Reading a minibinder interface on the chaperone NapD

A phenylalanine projecting from a beta strand was the landmark of this site on NapD, a chaperone from Alphaproteobacteria. Around it lay a sheet bearing valines and isoleucines, along with histidines and acidic side chains. The binder was a helical miniprotein of 93 residues. Its structures and binding effects were model predictions, and experiments might show something different.

Target sequence: MSECHISSLVVHSLPDRIPAIVEHLGRIQGAEVHGGQEAGKLIVTLETETEGQIVERLNAIQLLDGVLAATLVFHHFEPVQERE

Starting binder: SALERALRNSIMALQVMIEIAKEEGKKVSGRSLRRLEKATRILKRSLAAVERGELTDEVLDNILEGMGILIDERAIFMREGLWDRVERRMRAQ

Co-folded model of the target and the binder:
């Protein structure tokens, strides 16, 4: 497997649901939550092996209880060179 | 980090959008171009802060603002039929 898809999402949620949403996101392989929790906005990154996995995970996040919106900012295919 | 990579990718997308906006002239307004340039400055500053390990609430708010602009302007590019061109140019980078 020589490719990596990385995306960022802006997730808007009910503030009181944020702890549960963050906990759930912590169980999603390739997902990281990057702050903003107090305002009900989360920056989430997804690193996946395929573009289809990004779409699947975005859709799943949109369906989480308390998620008002999940918007894909941009996704990019990254070959082996810039994986971190 | 994944956030640094996401920021670099967003900055590159904004720069490509700016290039295409300048090439098209009439399909993308001057306001859109100014917003794209603003978002680029914000995200570059934010990336520098993240690279230093300074992920404060202020930096996160700035990232949200810059990414929000990208999302809004992407919708315009899609409506004007320009988004496929952005994607192709990004792939060529």
């Amino acid at each position: 497997m020589s490719e990596c898809h990385i995306s960022s999402l802006v997730v808007h949620s009910l503030p009181d649901r944020i702890p549960a949403i963050v906990e759930h996101l912590g169980r999603i392989q390739g997902a990281e939550v990057h702050g903003g929790q107090e305002a009900g906005k989360l920056i989430v990154t997804l690193e996946t092996e395929t573009e289809g996995q990004i779409v699947e995970r975005l859709n799943a996040i949109q369906l989480l209880d308390g998620v008002l919106a999940a918007t894909l900012v941009f996704h990019h295919f990254e070959p082996v060179q810039e994986r971190e | 980090s994944a956030l640094e990579r996401a920021l670099r990718n967003s900055i590159m997308a904004l720069q490509v959008m700016i290039e295409i906006a300048k090439e098209e002239g009439k399909k993308v307004s001057g306001r859109s171009l100014r917003r794209l340039e603003k978002a680029t400055r914000i995200l570059k500053r934010s990336l520098a802060a993240v690279e230093r390990g300074e992920l404060t609430d202020e930096v996160l708010d700035n990232i949200l603002e810059g990414m929000g602009i990208l999302i809004d302007e992407r919708a315009i590019f899609m409506r004007e039929g320009l988004w496929d061109r952005v994607e192709r140019r990004m792939r060529a980078q």

At the start, the binder's Ala13, Trp83 and Met90 surrounded that landmark, target Phe74, while helix 3 lay across the sheet. Each round mutated the best design so far, called the parent, and mutations were carried forward only if the variant ranked higher.

Round 1 tested L60D, and the predicted strength of binding persisted. Leu60, on helix 3, had rested against target His34 and Gly35. Aspartate left the histidine, lay against Gly35 and Gly36, and hydrogen-bonded to the Gly36 backbone. Glycine leaves the main chain accessible, so a polar contact plausibly made up for the lost packing. The parent stayed.

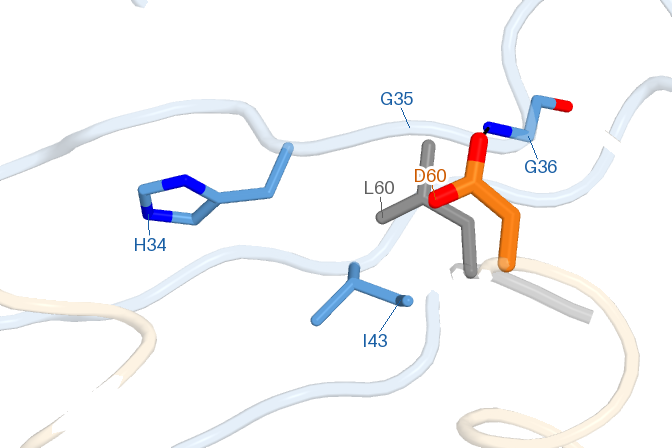
L60D beside target His34, Gly35, Gly36 and Ile43, with the old side chain gray, the new one orange and target residues blue. Throughout, dashed lines are the polar contacts of just the one model drawn; the discussion ignores those that don't recur across predictions.

Round 2 set variant L70F against the target, with a predicted gain in affinity. Leu70, on helix 3, had only grazed target Val73, whereas phenylalanine packed against both Val73 and Phe74. Binder Asn9 also gained contact with target Phe74, and binder Met67 with target Val10. The larger ring probably covered nonpolar surface that leucine could not reach. L70F was carried forward.

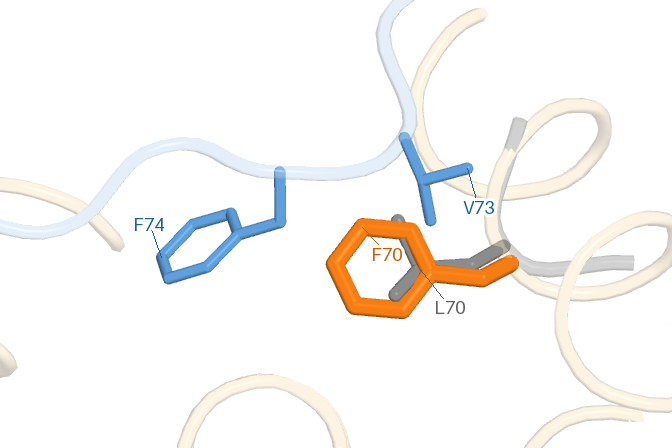
L70F with target Val73 and Phe74.

In the presence of M90V, in round 3, modelled binding appeared enhanced. Methionine and valine both touched target Phe74 from helix 4, and the only contact gained over the parent was between binder Arg5 and target Ile6. A compact side chain may lose less freedom on binding, but the contacts alone did not explain the gain. Val90 joined the parent.

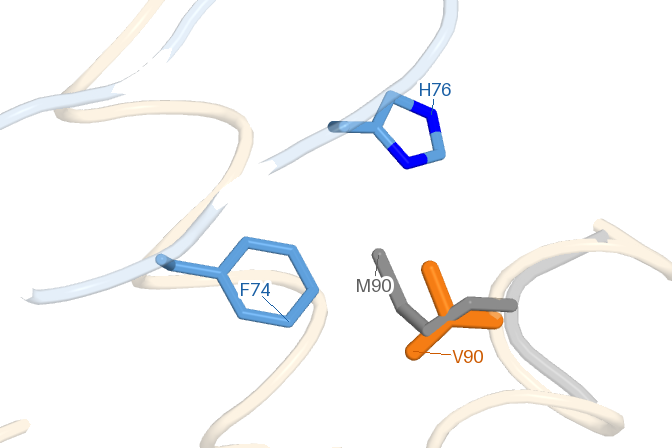
M90V near target Phe74 and His76.

In round 4, L64V seemed to leave predicted affinity lower. From the middle of helix 3, leucine had reached target Val10, Lys41 and Ile43. Valine, shorter by one carbon, kept Lys41 and Ile43 but fell short of Val10, probably leaving a gap in the hydrophobic packing. Leu64 was retained.

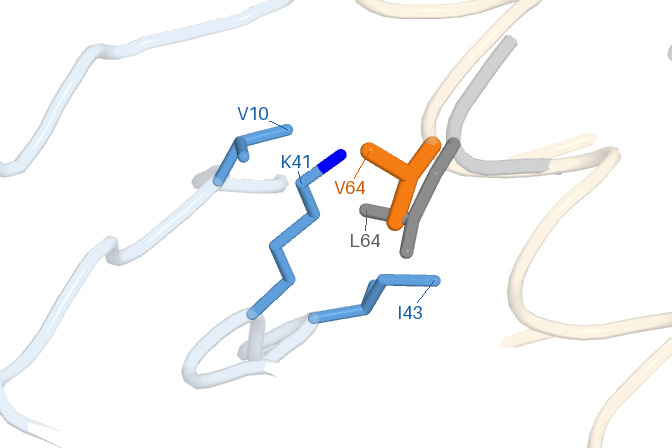
L64V with target Val10, Lys41 and Ile43.

For the V90I variant of round 5, the computed strength of binding held about steady. Isoleucine met target Phe74 as valine had, while binder Arg5 lost its packing against target Ile6. The added carbon found no new partner, and either branched side chain seemed to suit the position. The parent kept valine.

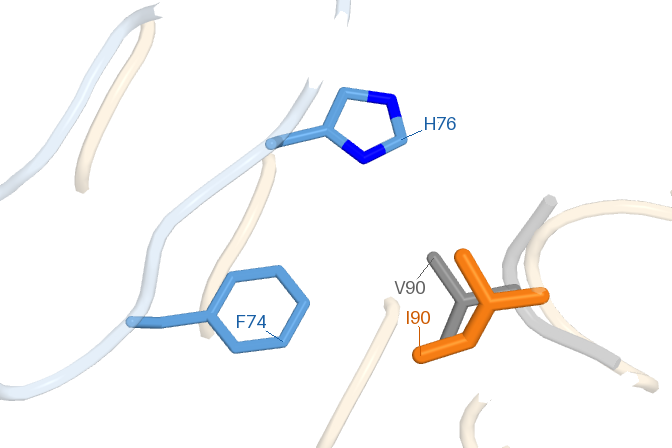
V90I near target Phe74 and His76.

Round 6 assessed R5E+R74P and gave a large predicted loss in affinity. In the parent, Arg5 on helix 1 formed salt bridges with target Glu47 and Glu78, and Arg74 on helix 3 hydrogen-bonded to the backbone of target Leu72 and Val73. The variant could not be placed reliably on the target. Glutamate would face like charges, and proline would remove a hydrogen-bond donor and strain the helix, so either mutation could have done the damage. Both were dropped.

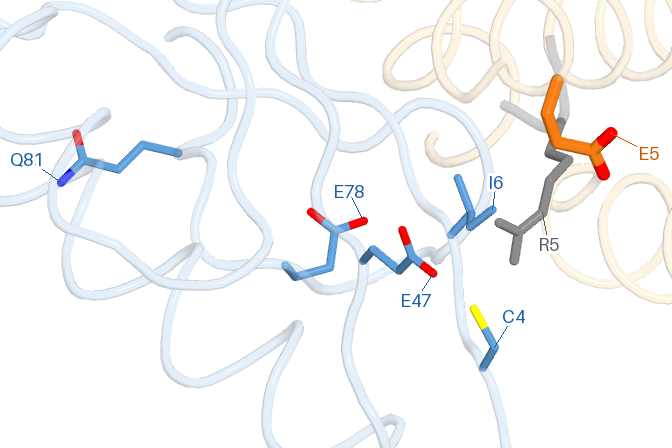
R5E with target Ile6, Glu47 and Glu78 among the surrounding residues.

With A13L+G68A present, in round 7, predicted binding appeared greatly diminished. Ala13, on helix 1, had sat against target Phe74, while Gly68 on helix 3 had no lasting target contact. No dependable bound arrangement emerged. Leucine may have crowded the phenylalanine, or the new methyl group at 68 may have disturbed the binder's own packing, but the effects were not separated. The parent was unchanged.

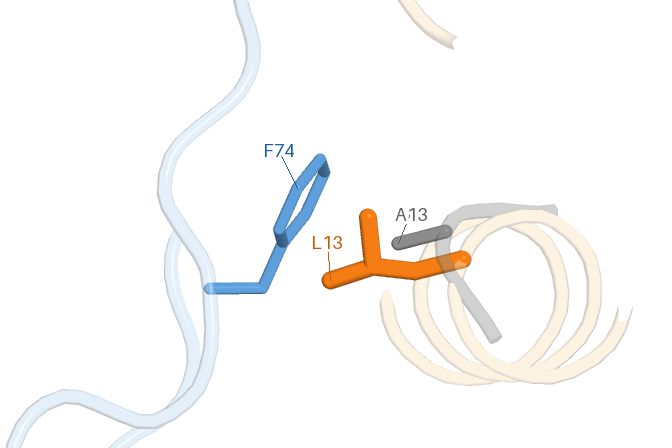
A13L beside target Phe74.

Round 8 suggested that A6V left computed affinity about where it was. Alanine, on helix 1, had only skimmed target Ile6, Ser8 and Thr45, and valine packed against each of them. There was evidently room for a slightly larger group, yet closer contact brought no clear benefit. Ala6 stayed in the binder.

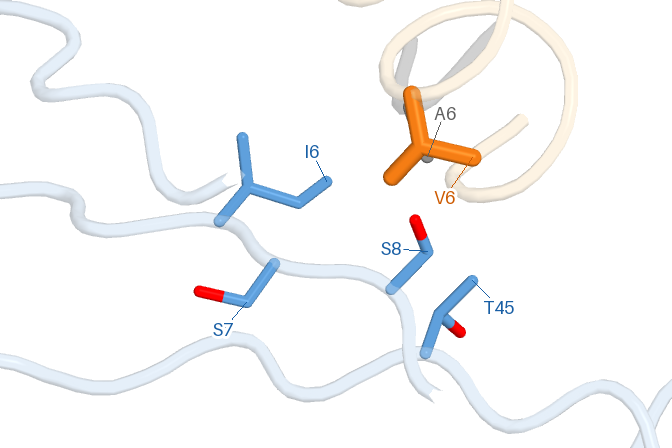
A6V with target Ile6, Ser7, Ser8 and Thr45.

For R74L, in round 9, the predicted strength of binding shrank sharply. Arginine had donated hydrogen bonds to the main chain of target Leu72 and Val73, and with leucine the binder had no trustworthy placement. Leucine suits a helix well but has no side-chain donor, which pointed to the lost polar contact as the likely cause. The mutation was discarded.

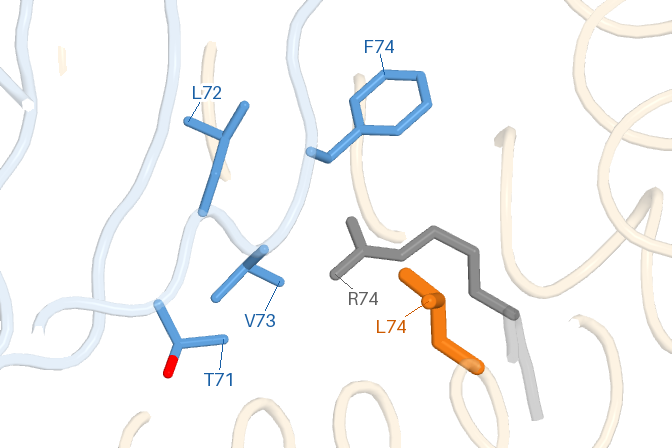
R74L beside target Thr71, Leu72, Val73 and Phe74.

Variant D61T, in round 10, showed essentially no change in predicted affinity. Asp61, on helix 3, had lacked a steady partner on the target, and threonine formed a hydrogen bond to target Glu38. An exposed hydrogen bond competes with water, which may be why this one added little. The parent kept aspartate.

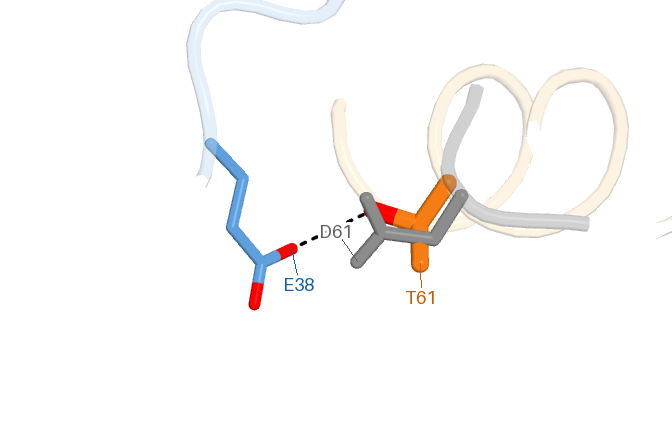
D61T with target Glu38.

In the presence of R5A+R74H, in round 11, modelled binding appeared diminished. Binder Ala5 lost the salt bridges to target Glu47 and Glu78 and only brushed Ile6. Binder His74 made no consistent target contact, probably being too short to reach the backbone. New packing between binder Ile71 and target Val10 did not make up the difference. Both polar attachments had gone at once, so the loss could not be apportioned, and neither mutation was kept.

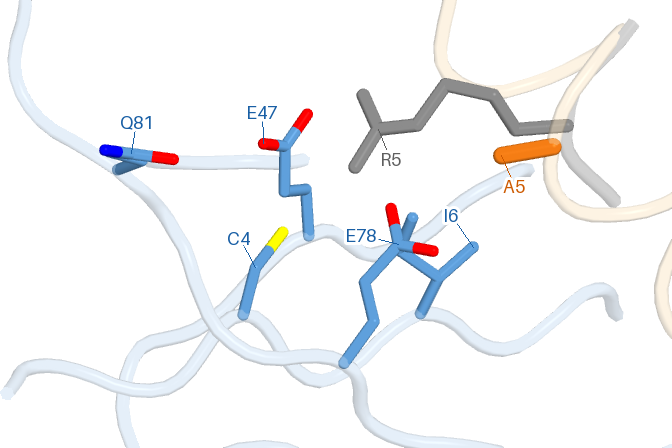
R5A with nearby target residues, including Ile6, Glu47 and Glu78.

In round 12, R74Y seemed to leave predicted affinity far lower. The hydrogen bonds to the backbone of target Leu72 and Val73 disappeared, and tyrosine found no stable contact in their place. Its hydroxyl can donate a hydrogen bond, so a donor alone was apparently not enough. Flexibility, positive charge or both probably mattered. Arginine remained.

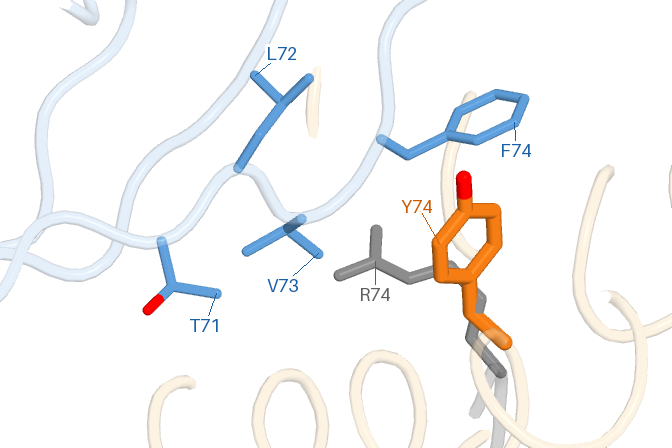
R74Y alongside the target strand from Thr71 to Phe74.

For the L3F+L64M variant of round 13, the expected strength of binding was about unchanged. On helix 1, Phe3 kept leucine's contact with target His34 and added Ile43. Binder Met64 still reached target Val10, Lys41 and Ile43, and added Leu42. Meanwhile binder Ala2 lost target Thr45, and binder Leu60 lost target Gly35. Gains and losses may have cancelled, and the parent stood.

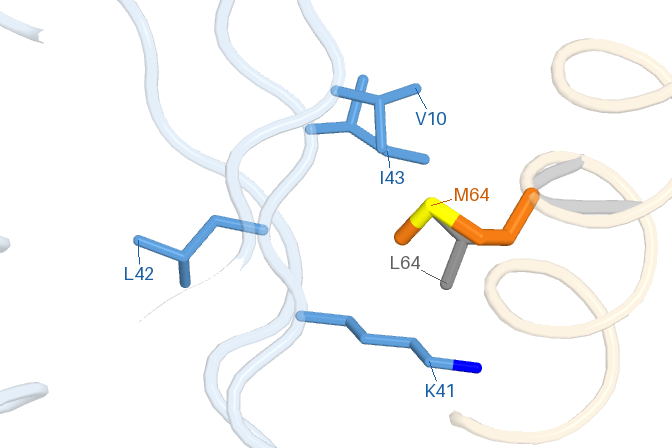
L64M with target Val10, Lys41, Leu42 and Ile43.

Round 14 set R74K against the target and gave a computed gain in affinity. Lysine hydrogen-bonded to the backbone of target Leu72 and Val73, just as arginine had. Both residues carry a positive donor on a long, flexible chain, which suits backbone carbonyl oxygens and set them apart from the other residues tried here. The contacts did not reveal why lysine did better. Lys74 entered the parent.

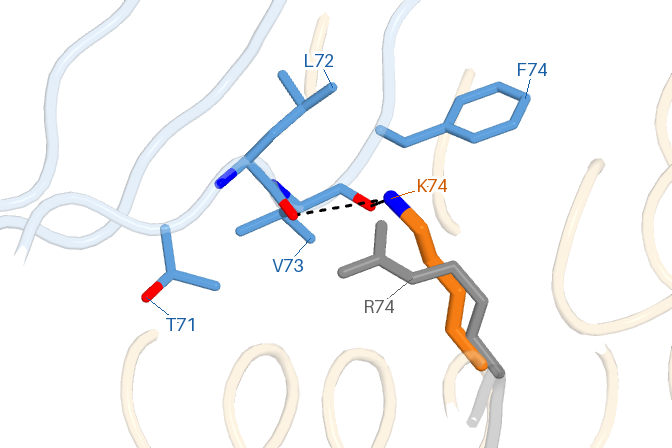
R74K beside target Thr71, Leu72, Val73 and Phe74.

With E4I+S10D on helix 1, in round 15, predicted binding appeared enhanced. Binder position 4 had no regular target contact before or after. Binder Ser10 had lightly touched target Ser8, Val73 and Phe74, whereas aspartate made a hydrogen bond to Ser8, whose hydroxyl is a natural partner for a carboxylate. Binder Leu60 also exchanged target His34 for Ile43. The new bond was a plausible explanation, though Ile4 could have acted through the binder's own structure. Both mutations were carried forward.

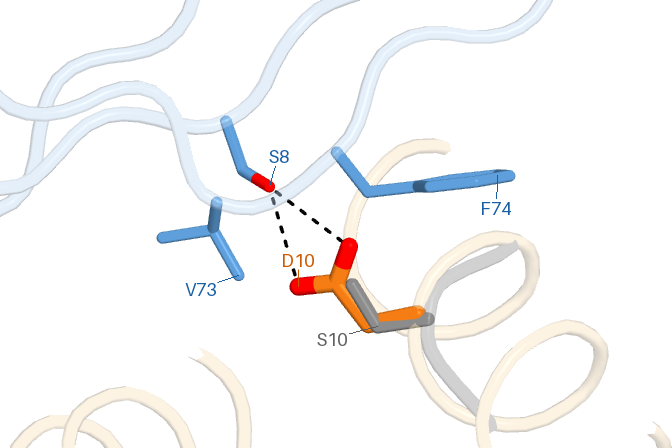
S10D with target Ser8, Val73 and Phe74.

Round 16 indicated that A6Y+L60Y left modelled affinity much lower. Binder Tyr6 pressed against target Ile6 and Thr45, which alanine had hardly reached, and binder Tyr60 kept target Gly35 while trading Ile43 for His34. Farther away, binder Met12 lost target His76, binder Ile71 lost target Val10, and binder Lys74 lost its bond to target Leu72. Such scattered losses suggested that one or both bulky rings had shifted the binder on the sheet. The pair was dropped.

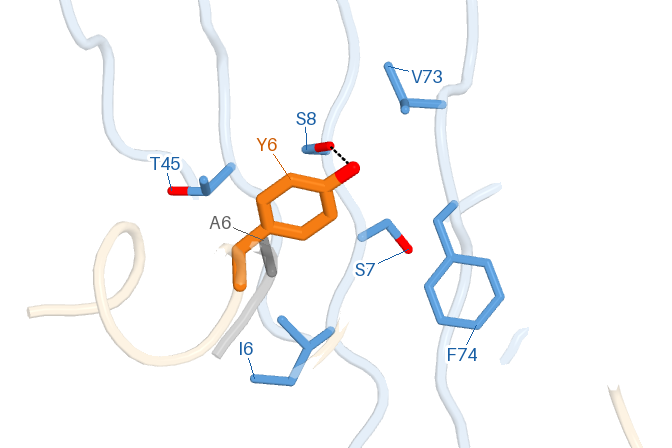
A6Y among target residues including Ile6, Ser8 and Thr45.

For L64I+I71M, in round 17, the predicted strength of binding fell. Binder Met71 covered target Val10, Thr71 and Val73 from helix 3, as isoleucine had. Binder Ile64 kept target Lys41 and Ile43 but missed Val10, and binder Lys74 lost its bond to the target's Leu72 backbone. The echo of L64V suggested that a side chain branching next to the backbone fitted position 64 poorly, although Met71 could have contributed. Neither mutation was kept.

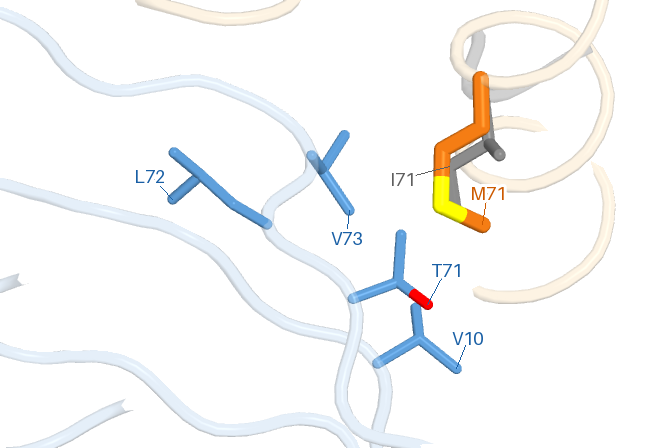
I71M with target Val10, Thr71, Leu72 and Val73.

Variant F77L, in round 18, brought no real change in computed affinity. Neither side chain at this helix 3 position engaged the target steadily, so exchanging one hydrophobic residue for another presumably did little to the interface. The parent retained Phe77.

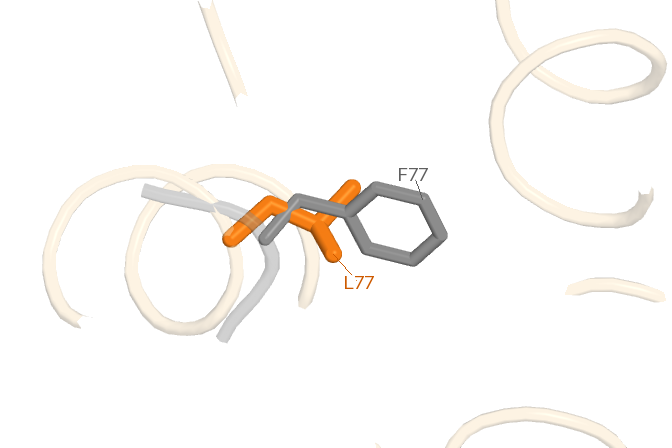
F77L, with no target residue close enough to be drawn.

In the presence of D57Q+L60T, in round 19, predicted binding appeared enhanced. Asp57, at the beginning of helix 3, had no steady target contact in the parent, though in the starting design it had lain near the like charge of target Glu38. Neutral glutamine hydrogen-bonded to the backbone of target Gly36. Binder Thr60 lay against target Gly35 and Gly36, giving up leucine's contact with Ile43. Nearby, binder Leu55 met target His34, while target Gln37 gained a hydrogen bond from binder Asp61 and packing from binder Leu64. Together, less charge and less bulk may have let this end of the helix settle closer. Both mutations were kept.

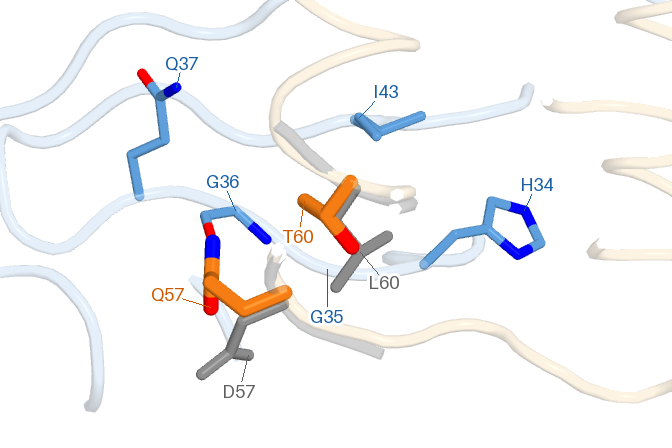
D57Q+L60T with target His34, Gly35, Gly36, Gln37 and Ile43.

That variant was the best overall. It carried E4I+S10D+D57Q+L60T+L70F+R74K+M90V and was predicted to bind far better than the start, with a confidently modelled interface.

Final binder: SALIRALRNDIMALQVMIEIAKEEGKKVSGRSLRRLEKATRILKRSLAAVERGELTQEVTDNILEGMGIFIDEKAIFMREGLWDRVERRVRAQ

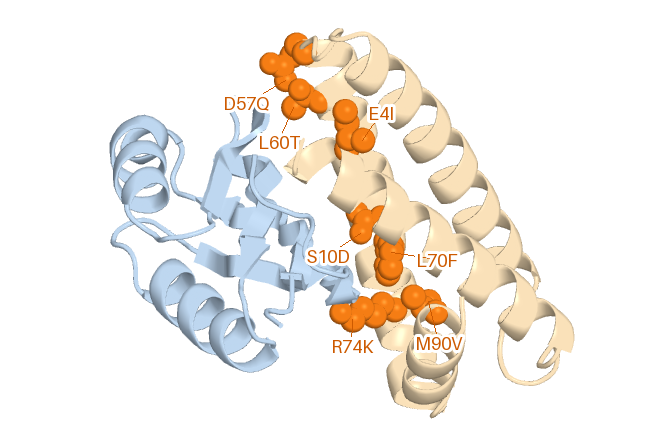
The whole final complex, with the target pale blue, the binder pale orange and the side chains that differ from the start as orange spheres.

What the predictions favored was, first, a closely fitted hydrophobic centre. Binder Ile63, Leu64, Met67 and Ile71 covered the patch formed by target Val10, Ile43 and Val73, and position 64 did best with the reach of leucine or, in a paired change, methionine. Target Phe74 was enclosed by the binder's Asn9, a small Ala13, aromatic Phe70 and Trp83, and valine or isoleucine at 90.

Around that centre, the predictions favored polar groups matched to their partners. The clearest need was a long, flexible, positive donor at binder position 74, preferably lysine, which in the final design bonded to the backbone of target Val73. Binder Arg5 faced target Glu47 and Glu78, binder Asp10 faced target Ser8, and binder Gln57 and Thr60 lay along the target's glycines, though the support for these came from paired mutations.

The predictions argued against leucine or tyrosine at binder position 74 and valine at 64. Less certainly, because other mutations came along, they argued against proline or histidine at 74, isoleucine at 64, removing Arg5, and large side chains at 6, 13 or 60. An extra contact alone, as with binder Val6 or Thr61, was not enough to raise predicted affinity.